# A Minibinder for a Cyanobacterial Coenzyme PQQ Synthesis Protein

The target is a coenzyme PQQ synthesis protein from Cyanobacteriota, and the site on it asks a binder to do two jobs at once. Much of the surface is greasy: target residues I15, A16, A17, M24, F34 and L36 lie along strands, and V39, I43 and F78 sit on helices nearby. Around that surface are charges, mostly acidic (target D13, E22, D37, D74 and E85), with R81 as a basic exception. The target strand around Y33 and A35 also offers its backbone for pairing. A binder must cover the grease without burying charge badly.

Target sequence: MLELTTKIVQKEDLIAANLGNEVMMMSLETDNYFALDSVGSEIWHLIQHPVTIAEICAALQERYAVSADTCLADTQAFLQRMIDEKVAHVVES

Starting binder sequence: MSKKLEKLERALEDLENGDLEVVVERLPLPGIKNDEGSKFSEEEEKKMFKELRKEIEEKIKELQ

Here is the predicted structure of the unmutated complex.
Amino acid sequence: MLELTTKIVQKEDLIAANLGNEVMMMSLETDNYFALDSVGSEIWHLIQHPVTIAEICAALQERYAVSADTCLADTQAFLQRMIDEKVAHVVES
Amino acid sequence: MSKKLEKLERALEDLENGDLEVVVERLPLPGIKNDEGSKFSEEEEKKMFKELRKEIEEKIKELQ
């Protein structure tokens, strides 16, 4: 489902707080609380606007020493969780 | 709208009363190297919950 060309964006009107480089969020839909580390928070901020998974991976590889395959796998898993928790969604074009 | 306000007020009440026994789930990207620690300290967790309560209070004010 999530492919390199898939665009993801934050859900509007979400509940999140920042502490330094890290983000904590609460899903009102699932009643779950999440803490994002620096990398997760970077992805979270990137999807303030619709961006593709390919664009996310490119941005992460500029900042982190990571292979394309690992970056994609971790990004996919992270974003799928955000979609499942109803704090992000796929943009259909 | 009133449904969203009700959920926000309930979440605020749960946070204030300490009834929320929710384990904060840390969502790492384990293959991407990060020099940060792996867990929040007790102080960091309390501060994050305080910031989250503030966010909820602000959203409630926006809806009233």
């Amino acid at each position: 489902m999530l492919e390199l060309t898939t665009k993801i964006v934050q859900k509007e009107d979400l509940i999140a707080a920042n502490l330094g480089n890290e983000v904590m969020m609460m899903s009102l839909e699932t009643d779950n609380y999440f803490a994002l580390d620096s990398v997760g928070s970077e992805i979270w901020h990137l999807i303030q606007h619709p961006v593709t998974i390919a664009e996310i991976c490119a941005a992460l590889q500029e900042r982190y020493a990571v292979s394309a395959d690992t970056c994609l796998a971790d990004t996919q898993a992270f974003l799928q969780r955000m979609i499942d928790e109803k704090v992000a969604h796929v943009v259909e074009s | 709208m009133s449904k969203k306000l009700e959920k926000l007020e309930r979440a605020l009440e749960d946070l204030e009363n300490g009834d929320l026994e929710v384990v904060v789930e840390r969502l790492p990207l384990p293959g991407i190297k990060n020099d940060e620690g792996s867990k929040f300290s007790e102080e960091e967790e309390k501060k994050m919950f305080k910031e989250l309560r503030k966010e909820i209070e602000e959203k409630i004010k926006e809806l009233q």

The starting binder, 64 residues long, lays two helices and a short strand across this site. Binder E25 and L27 pair with the target strand, binder L29 and I32 cover the target's helical side, and binder L52 rests on the strand residues. All structures and binding outcomes here are computed estimates, and only experiments could confirm them.

## L15→N and E25→L

The first mutant changed helix 1 at L15 and the binder strand at E25. Computed binding stayed level, so the starting design was kept. Binder L15 had rested on target Y33, and N15 made no steady contact. E25 had bridged target R81; L25 gave that up for contact with target N32 and F34, while keeping its backbone pairing with Y33 and A35. Perhaps the new nonpolar contact offset the lost charge pair.

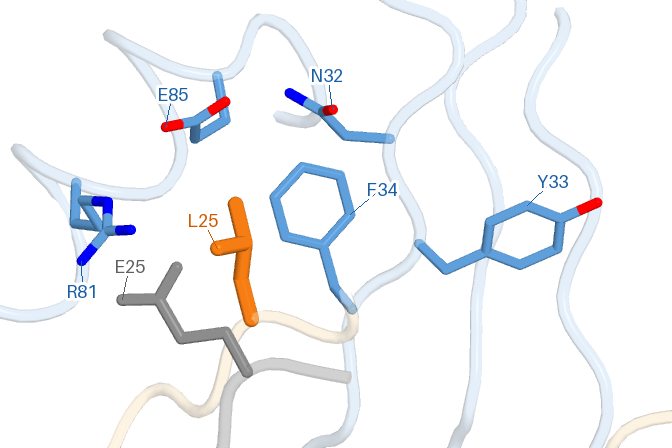
Close-up of E25→L, with the old side chain gray, the new one orange, and target residues N32, Y33, F34, R81 and E85 blue. Dashes in these pictures mark polar contacts in a single prediction; the text follows the consensus of the predictions, so the two can differ.

## N34→L and L52→M

Next came a loop swap, N34→L, with a helix 2 swap, L52→M. The mutant ranked level with the best design so far, which stayed in place. L34 lost the hydrogen bond that N34 had made to target D37. M52 still covered target I15, A16, A17 and M24, trading Y33 for M25. Leucine and methionine are both nonpolar and similar in size, which probably explains how well the greasy contact survived.

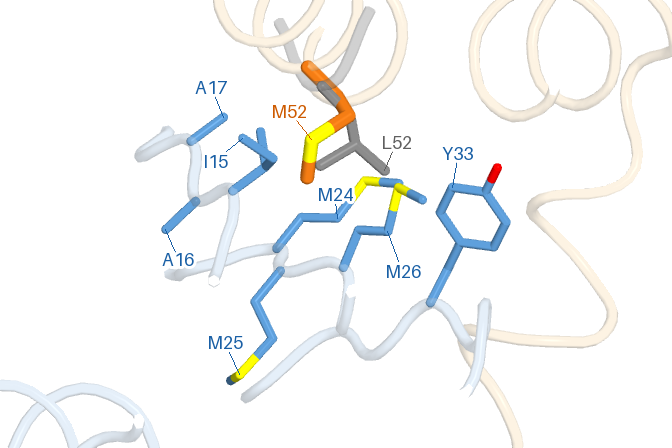
Close-up of L52→M, with target residues I15, A16, A17, M24, M25, M26 and Y33.

## K7→L, N34→M and K47→M

This mutant put three nonpolar side chains in place of polar ones, and it ranked lower, a predicted loss. It was dropped. In the best design so far, binder K7 hydrogen-bonded to the backbone of target L28, N34 to target D37, and K47 lay against target L19. The mutant's placement could not be modelled reliably, so its contacts cannot explain the loss or assign it to one swap.

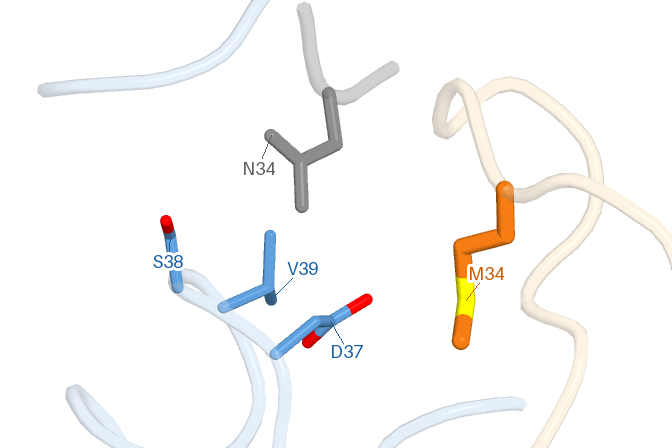
Close-up of N34→M, with the variant laid onto the earlier design's pose and target residues D37, S38 and V39.

## L27→Y and N34→R

Here the binder strand's L27 became tyrosine and N34 became arginine. No change in affinity was expected, and the mutant was not carried forward. L27 had covered target F34, L36, F78 and R81 and paired with A35; Y27 kept only a faint touch on target D37. R34, however, formed a salt bridge with D37 and leaned on target V39. A positive charge suits that acid, and this may have balanced the loss at position 27.

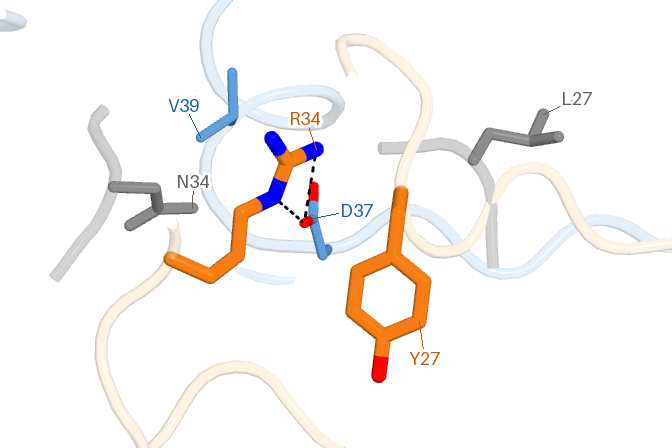
Close-up of L27→Y and N34→R, with the old binder laid onto the new pose and target residues D37 and V39.

## V23→S, E25→Y and F40→H

Three swaps went in together, two near the binder strand and one in the loop before helix 2. Predicted binding was unchanged, leaving the best design so far as it was. S23 grazed target Y33 just as V23 had. Y25 lost the bridge to target R81 but touched N32 and F34 and kept both backbone pairings. H40 retained only a slight contact with target E22, where F40 had also covered A35. The aromatic face of Y25 may have made up for some of what was lost.

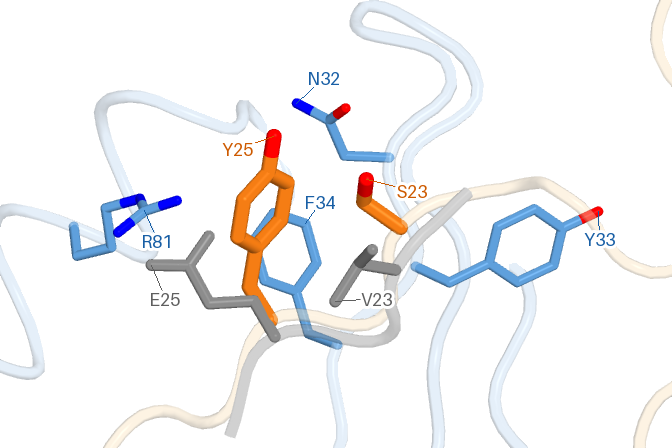
Close-up of E25→Y and V23→S, with target residues N32, Y33, F34 and R81.

## E25→S and L27→I

Both swaps fell in the binder strand, and both shortened a side chain's reach. The mutant ranked about even and was set aside. S25 kept its backbone pairing with target A35 but lost Y33 and R81. I27 held on to target F78 alone, giving up F34, L36, R81 and the backbone pairing with A35. So much lost contact would suggest weaker binding, and the contacts do not explain why none was predicted.

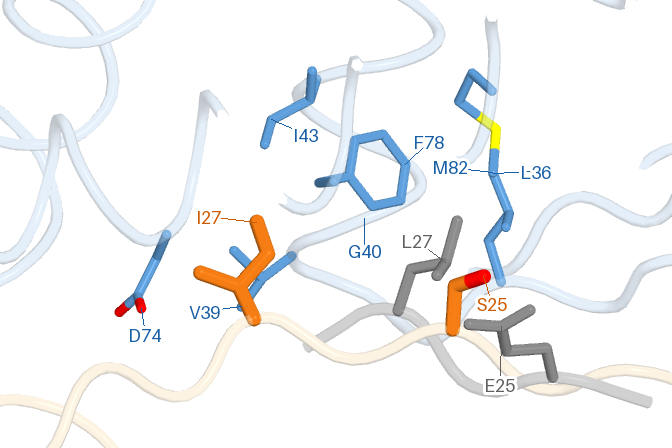
Close-up of L27→I and E25→S, with the old binder laid onto the new pose and target residues L36, V39, G40, I43, D74, F78 and M82.

## K7→L and F40→Y

K7→L appeared again, now alongside F40→Y. Computed binding held steady, and the earlier design stayed. L7 still rested on target L28 without the hydrogen bond to its backbone. Y40 kept F40's contacts with target E22 and A35 and added hydrogen bonds to E22 and to the backbone of L36. Tyrosine's hydroxyl makes such bonds possible, though here they brought no predicted gain.

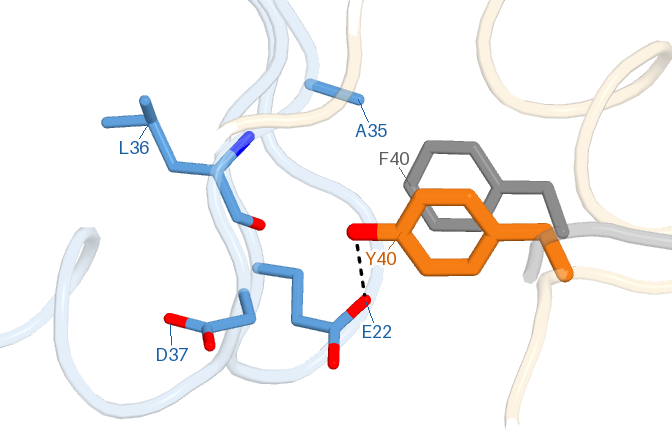
Close-up of F40→Y, with target residues E22, A35, L36 and D37.

## L27→Q and E36→H

The strand's L27 became glutamine, and loop residue E36 became histidine. This mutant was predicted to bind about as well as the best design so far and did not replace it. Q27 kept target F78 and hydrogen-bonded to target R81, but lost F34, L36 and the backbone pairing with A35. Position 36 had no steady contact before or after. The polar bond to R81 may have paid for some of the lost greasy cover.

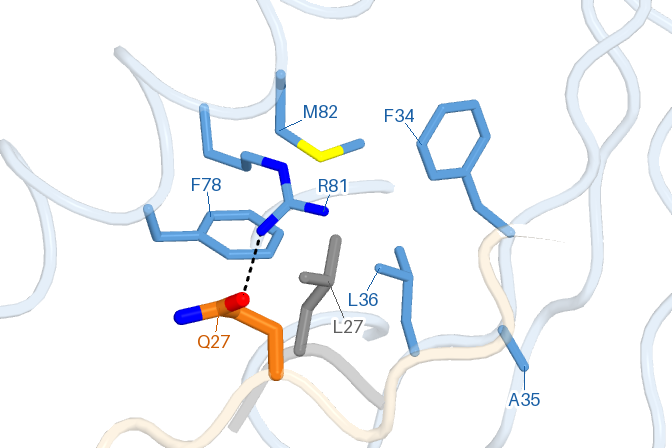
Close-up of L27→Q, with target residues F34, A35, L36, F78, R81 and M82.

## E44→K and F49→L

Two helix 2 residues changed: E44 to lysine and F49 to leucine. The mutant ranked higher, a predicted gain, and became the best design so far. E44 had only grazed target L19, whereas K44 lay against L19 and formed a salt bridge with target E22. L49 stayed on target M24, as F49 had. Replacing a negative charge with a positive one beside an acid is a likely contributor, although the two swaps were never separated.

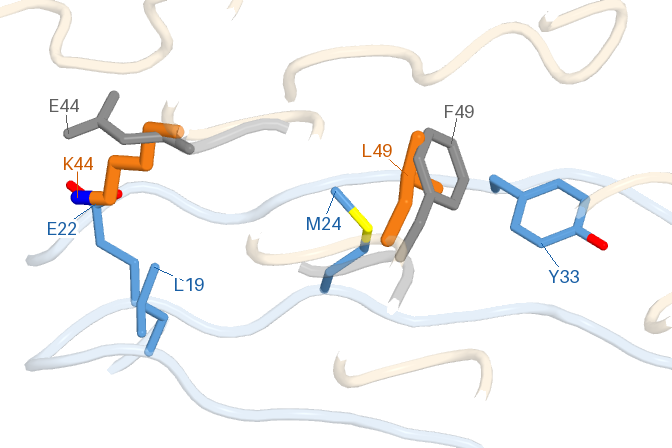
Close-up of E44→K and F49→L, with target residues L19, E22, M24 and Y33.

## L15→W and E25→W

Starting from the new best design, this mutant placed tryptophan at both L15 and E25. It ranked lower and was dropped. W15 only grazed target Y33. W25 kept its backbone pairing and touched target F34, but lost the bridge to R81. Nearby, binder K7 let go of target L28, and V24 of Y33. Tryptophan is bulkier than the leucine and tyrosine that were neutral at position 25, so crowding is a plausible cause.

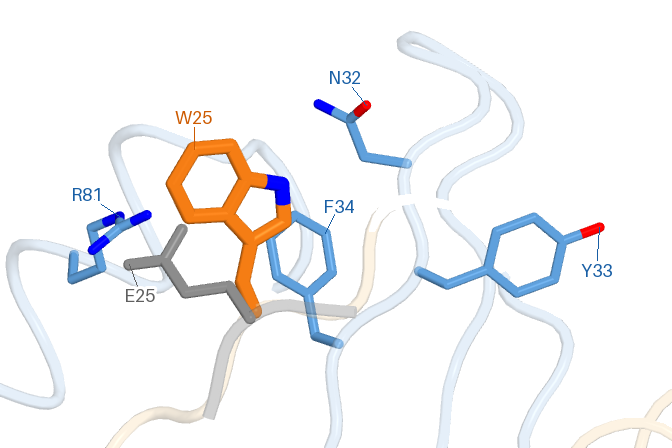
Close-up of E25→W, with target residues N32, Y33, F34 and R81.

## L8→V, L29→T and E51→P

One swap fell in each helix and one in the loop between them. The mutant was expected to reduce affinity, so it went no further. V8 kept target I15 and L28. T29 gained hydrogen bonds to target D37 and held V39 and F78, but lost I43 and D74. P51 made only slight contact, as E51 had. Proline tends to disrupt helices, which may have mattered more than any contact, but the three swaps cannot be told apart.

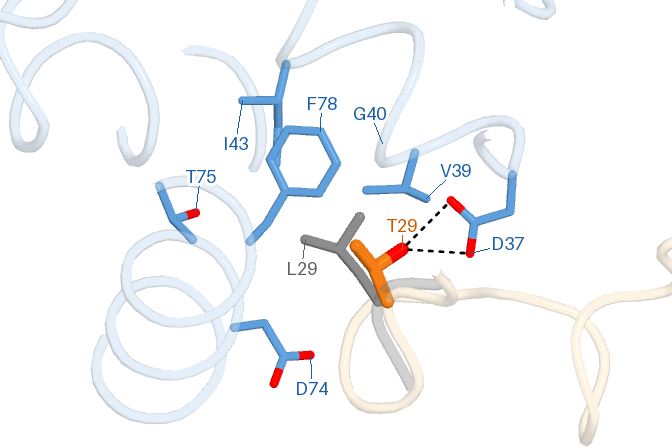
Close-up of L29→T, with target residues D37, V39, G40, I43, D74, T75 and F78.

## L15→V and E51→W

Helix 1 took a smaller side chain at L15, and helix 2 a much larger one at E51. The predicted loss was large, and the best design so far stayed. Before the swaps, binder L15 rested on target Y33 and E51 just met target A17. No dependable placement came out of the modelling, so the contacts cannot show which swap did the harm.

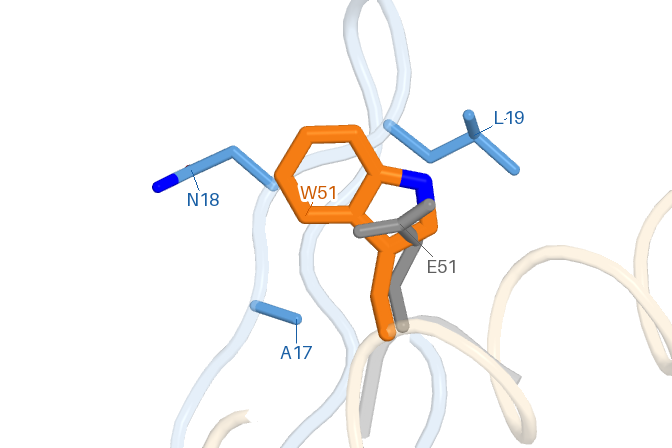
Close-up of E51→W, with target residues A17, N18 and L19.

## E25→A, L27→I and I32→H

This mutant trimmed two strand residues and put histidine in the loop at I32. Computed binding went down, and it was rejected. The whole binder shifted. A25 lost target Y33 and R81, and I27 moved onto target V39 and D74. I32 had filled a patch formed by target V39, Y64, C71 and D74, while H32 only brushed S38. Histidine is more polar than isoleucine and may suit that largely greasy patch poorly.

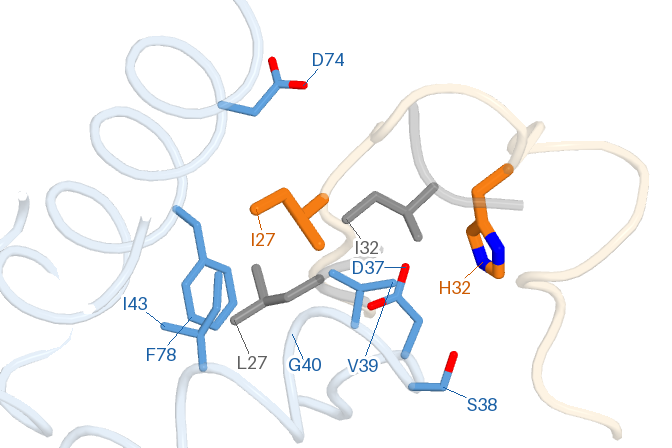
Close-up of L27→I and I32→H, with the old binder laid onto the new pose and target residues D37, S38, V39, G40, I43, D74 and F78.

## L27→K, P30→K and G31→R

Three positive charges entered the strand and the loop after it. The mutant ranked far lower and was discarded. L27 had covered target F34, L36 and R81, and the backbone of G31 had hydrogen-bonded to target D74. No trustworthy pose was available for the mutant. Lysine at 27 would put a charge among greasy residues and near a like-charged arginine, which is one possible reason, but the others could share the blame.

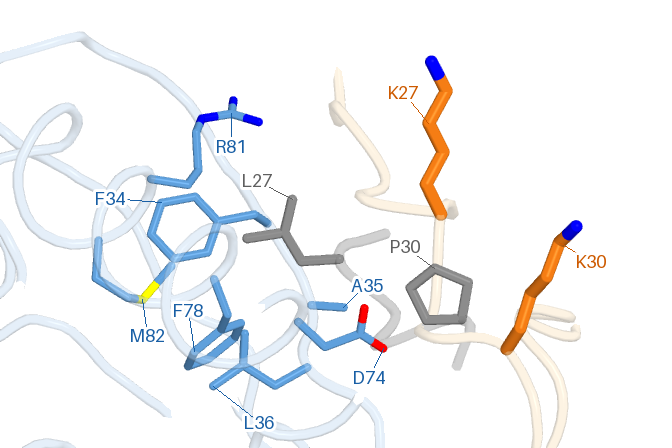
Close-up of L27→K and P30→K, with the variant laid onto the earlier design's pose and target residues F34, A35, L36, D74, F78, R81 and M82.

## V22→F, G31→I and M48→Y

All three swaps enlarged a side chain: two in loops, one in helix 2. A large drop in binding was predicted, and the best design so far was retained. It had V22 on target Y33, G31 bonded through its backbone to target D74, and M48 over target L19, V23 and M24. The model could not settle on a position for the mutant, so extra bulk is only a suspicion.

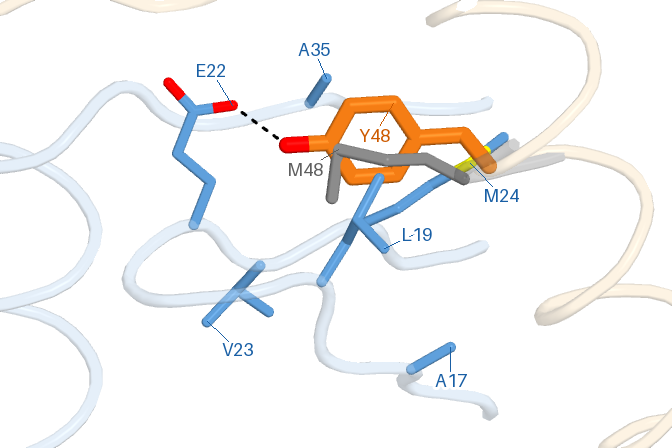
Close-up of M48→Y, with target residues A17, L19, E22, V23, M24 and A35.

## L27→M and P28→A

Adjacent residues changed here, L27 to methionine and P28 to alanine. The mutant ranked higher and was carried forward as the new best design. M27 kept target F34 and L36, strengthened its hold around R81 by also reaching F78 and E85, and paired through its backbone with D37 as well as A35. A28 settled against D37. Methionine's long, flexible, nonpolar side chain probably suits this greasy stretch, but the swap at 28 came with it.

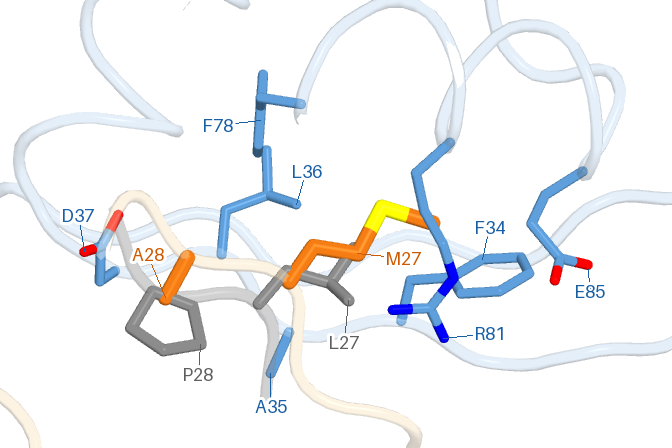
Close-up of L27→M and P28→A, with target residues F34, A35, L36, D37, F78, R81 and E85.

## G31→E, K33→N and K59→E

Two loop swaps joined one near the end of helix 2. Computed binding went up again, and this mutant became the best design so far. E31 kept the backbone bond to target D74 and added contact with D74 and T70. N33 hydrogen-bonded to target D37 and S38 and touched V39, where K33 had only skimmed Y64. E59 still rested on target I15, and binder K4 lost its bridge to target D13. Asparagine's polar side chain fits its new partners; why an acid was tolerated beside D74 is unclear.

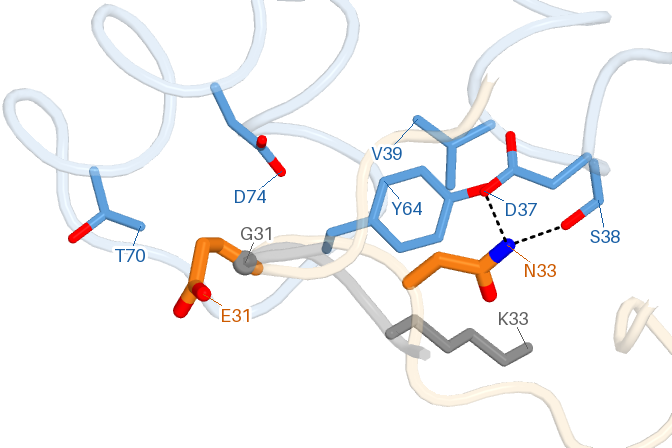
Close-up of G31→E and K33→N, with target residues D37, S38, V39, Y64, T70 and D74.

## V23→E and R26→Y

The next mutant changed two neighbors of the strand's pairing residues. It was predicted to bind less well, so the best design so far stood. E23 skimmed target Y33 much as V23 had. Y26 gained contact with target A35 and kept its backbone bond to target R81. Meanwhile, binder S38 lost its hydrogen bonds to target E22 and target S38. Losing those polar contacts may have outweighed the gain at A35.

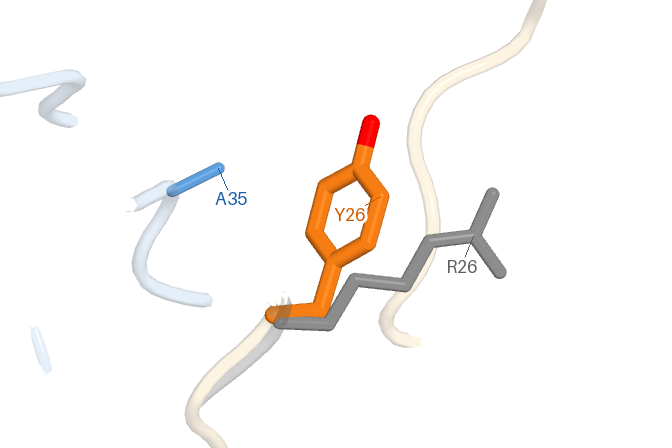
Close-up of R26→Y, with target residue A35.

## R10→Q, R26→Y and K46→E

R26→Y returned, this time with two helix swaps at positions that had no steady target contact. The mutant ranked lower and was not kept. Y26 again touched target A35 and kept the backbone bond to R81, and binder S38 again lost its bonds to target E22 and S38. Swapping two positive charges for a neutral and a negative side chain could also matter near so acidic a target, so R26→Y remains a suspect, not a proven cause.

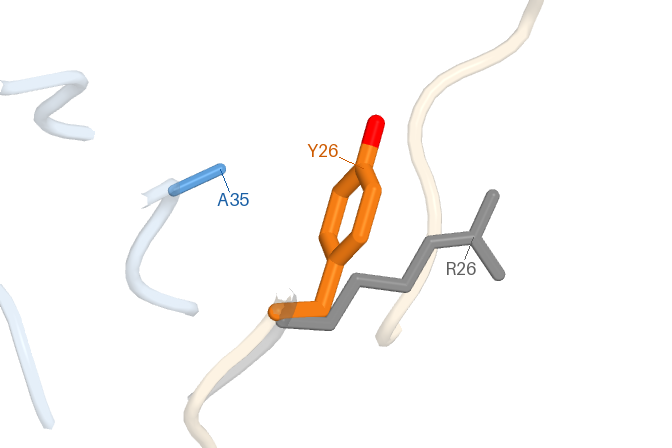
Close-up of R26→Y, with target residue A35.

## The final design

The overall best was the mutant that brought in G31→E, K33→N and K59→E on top of E44→K, F49→L, L27→M and P28→A. It ranked far above the starting binder, with a confidently modelled interface.

Final binder sequence: MSKKLEKLERALEDLENGDLEVVVERMALPEINNDEGSKFSEEKEKKMLKELRKEIEEEIKELQ

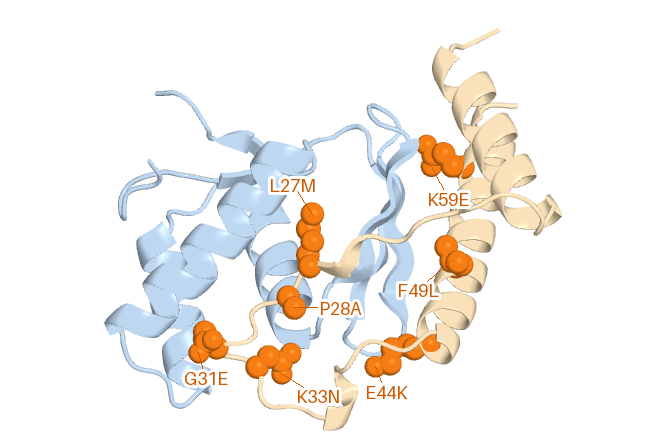
The whole final complex, with the target pale blue, the binder pale orange, and the side chains that differ from the start shown as orange spheres.

## What this target wants from a binder

The predictions favor a binder strand that pairs with target Y33, A35 and D37 and points a long nonpolar side chain at F34, L36 and F78. Methionine at 27 was part of a gain, while tyrosine, glutamine and isoleucine each appeared in neutral mutants. Lysine there appeared only in a mutant with a large predicted loss. Position 25 looks forgiving: leucine, tyrosine and serine came through without change, so the bridge to target R81 seems helpful at most. Tryptophan and alanine there came with losses, in mutants that also changed other sites.

In the loop, nonpolar side chains at 29 and 32 cover the target's helical side, and the mutants that made them polar ranked lower. At 31, glutamate came with a gain, while arginine and isoleucine came with large losses. Asparagine at 33 offers polar partners to D37 and S38.

On helix 2, lysine at 44 answers E22, and nonpolar residues at 48, 49 and 52 cover the strand surface. Leucine and methionine both served at 52. The predictions advise against proline or tryptophan at 51 and tyrosine at 26, though each was tested only alongside other swaps. Changes worth testing alone first are L27→M, E44→K and K33→N, since their separate contributions remain unknown.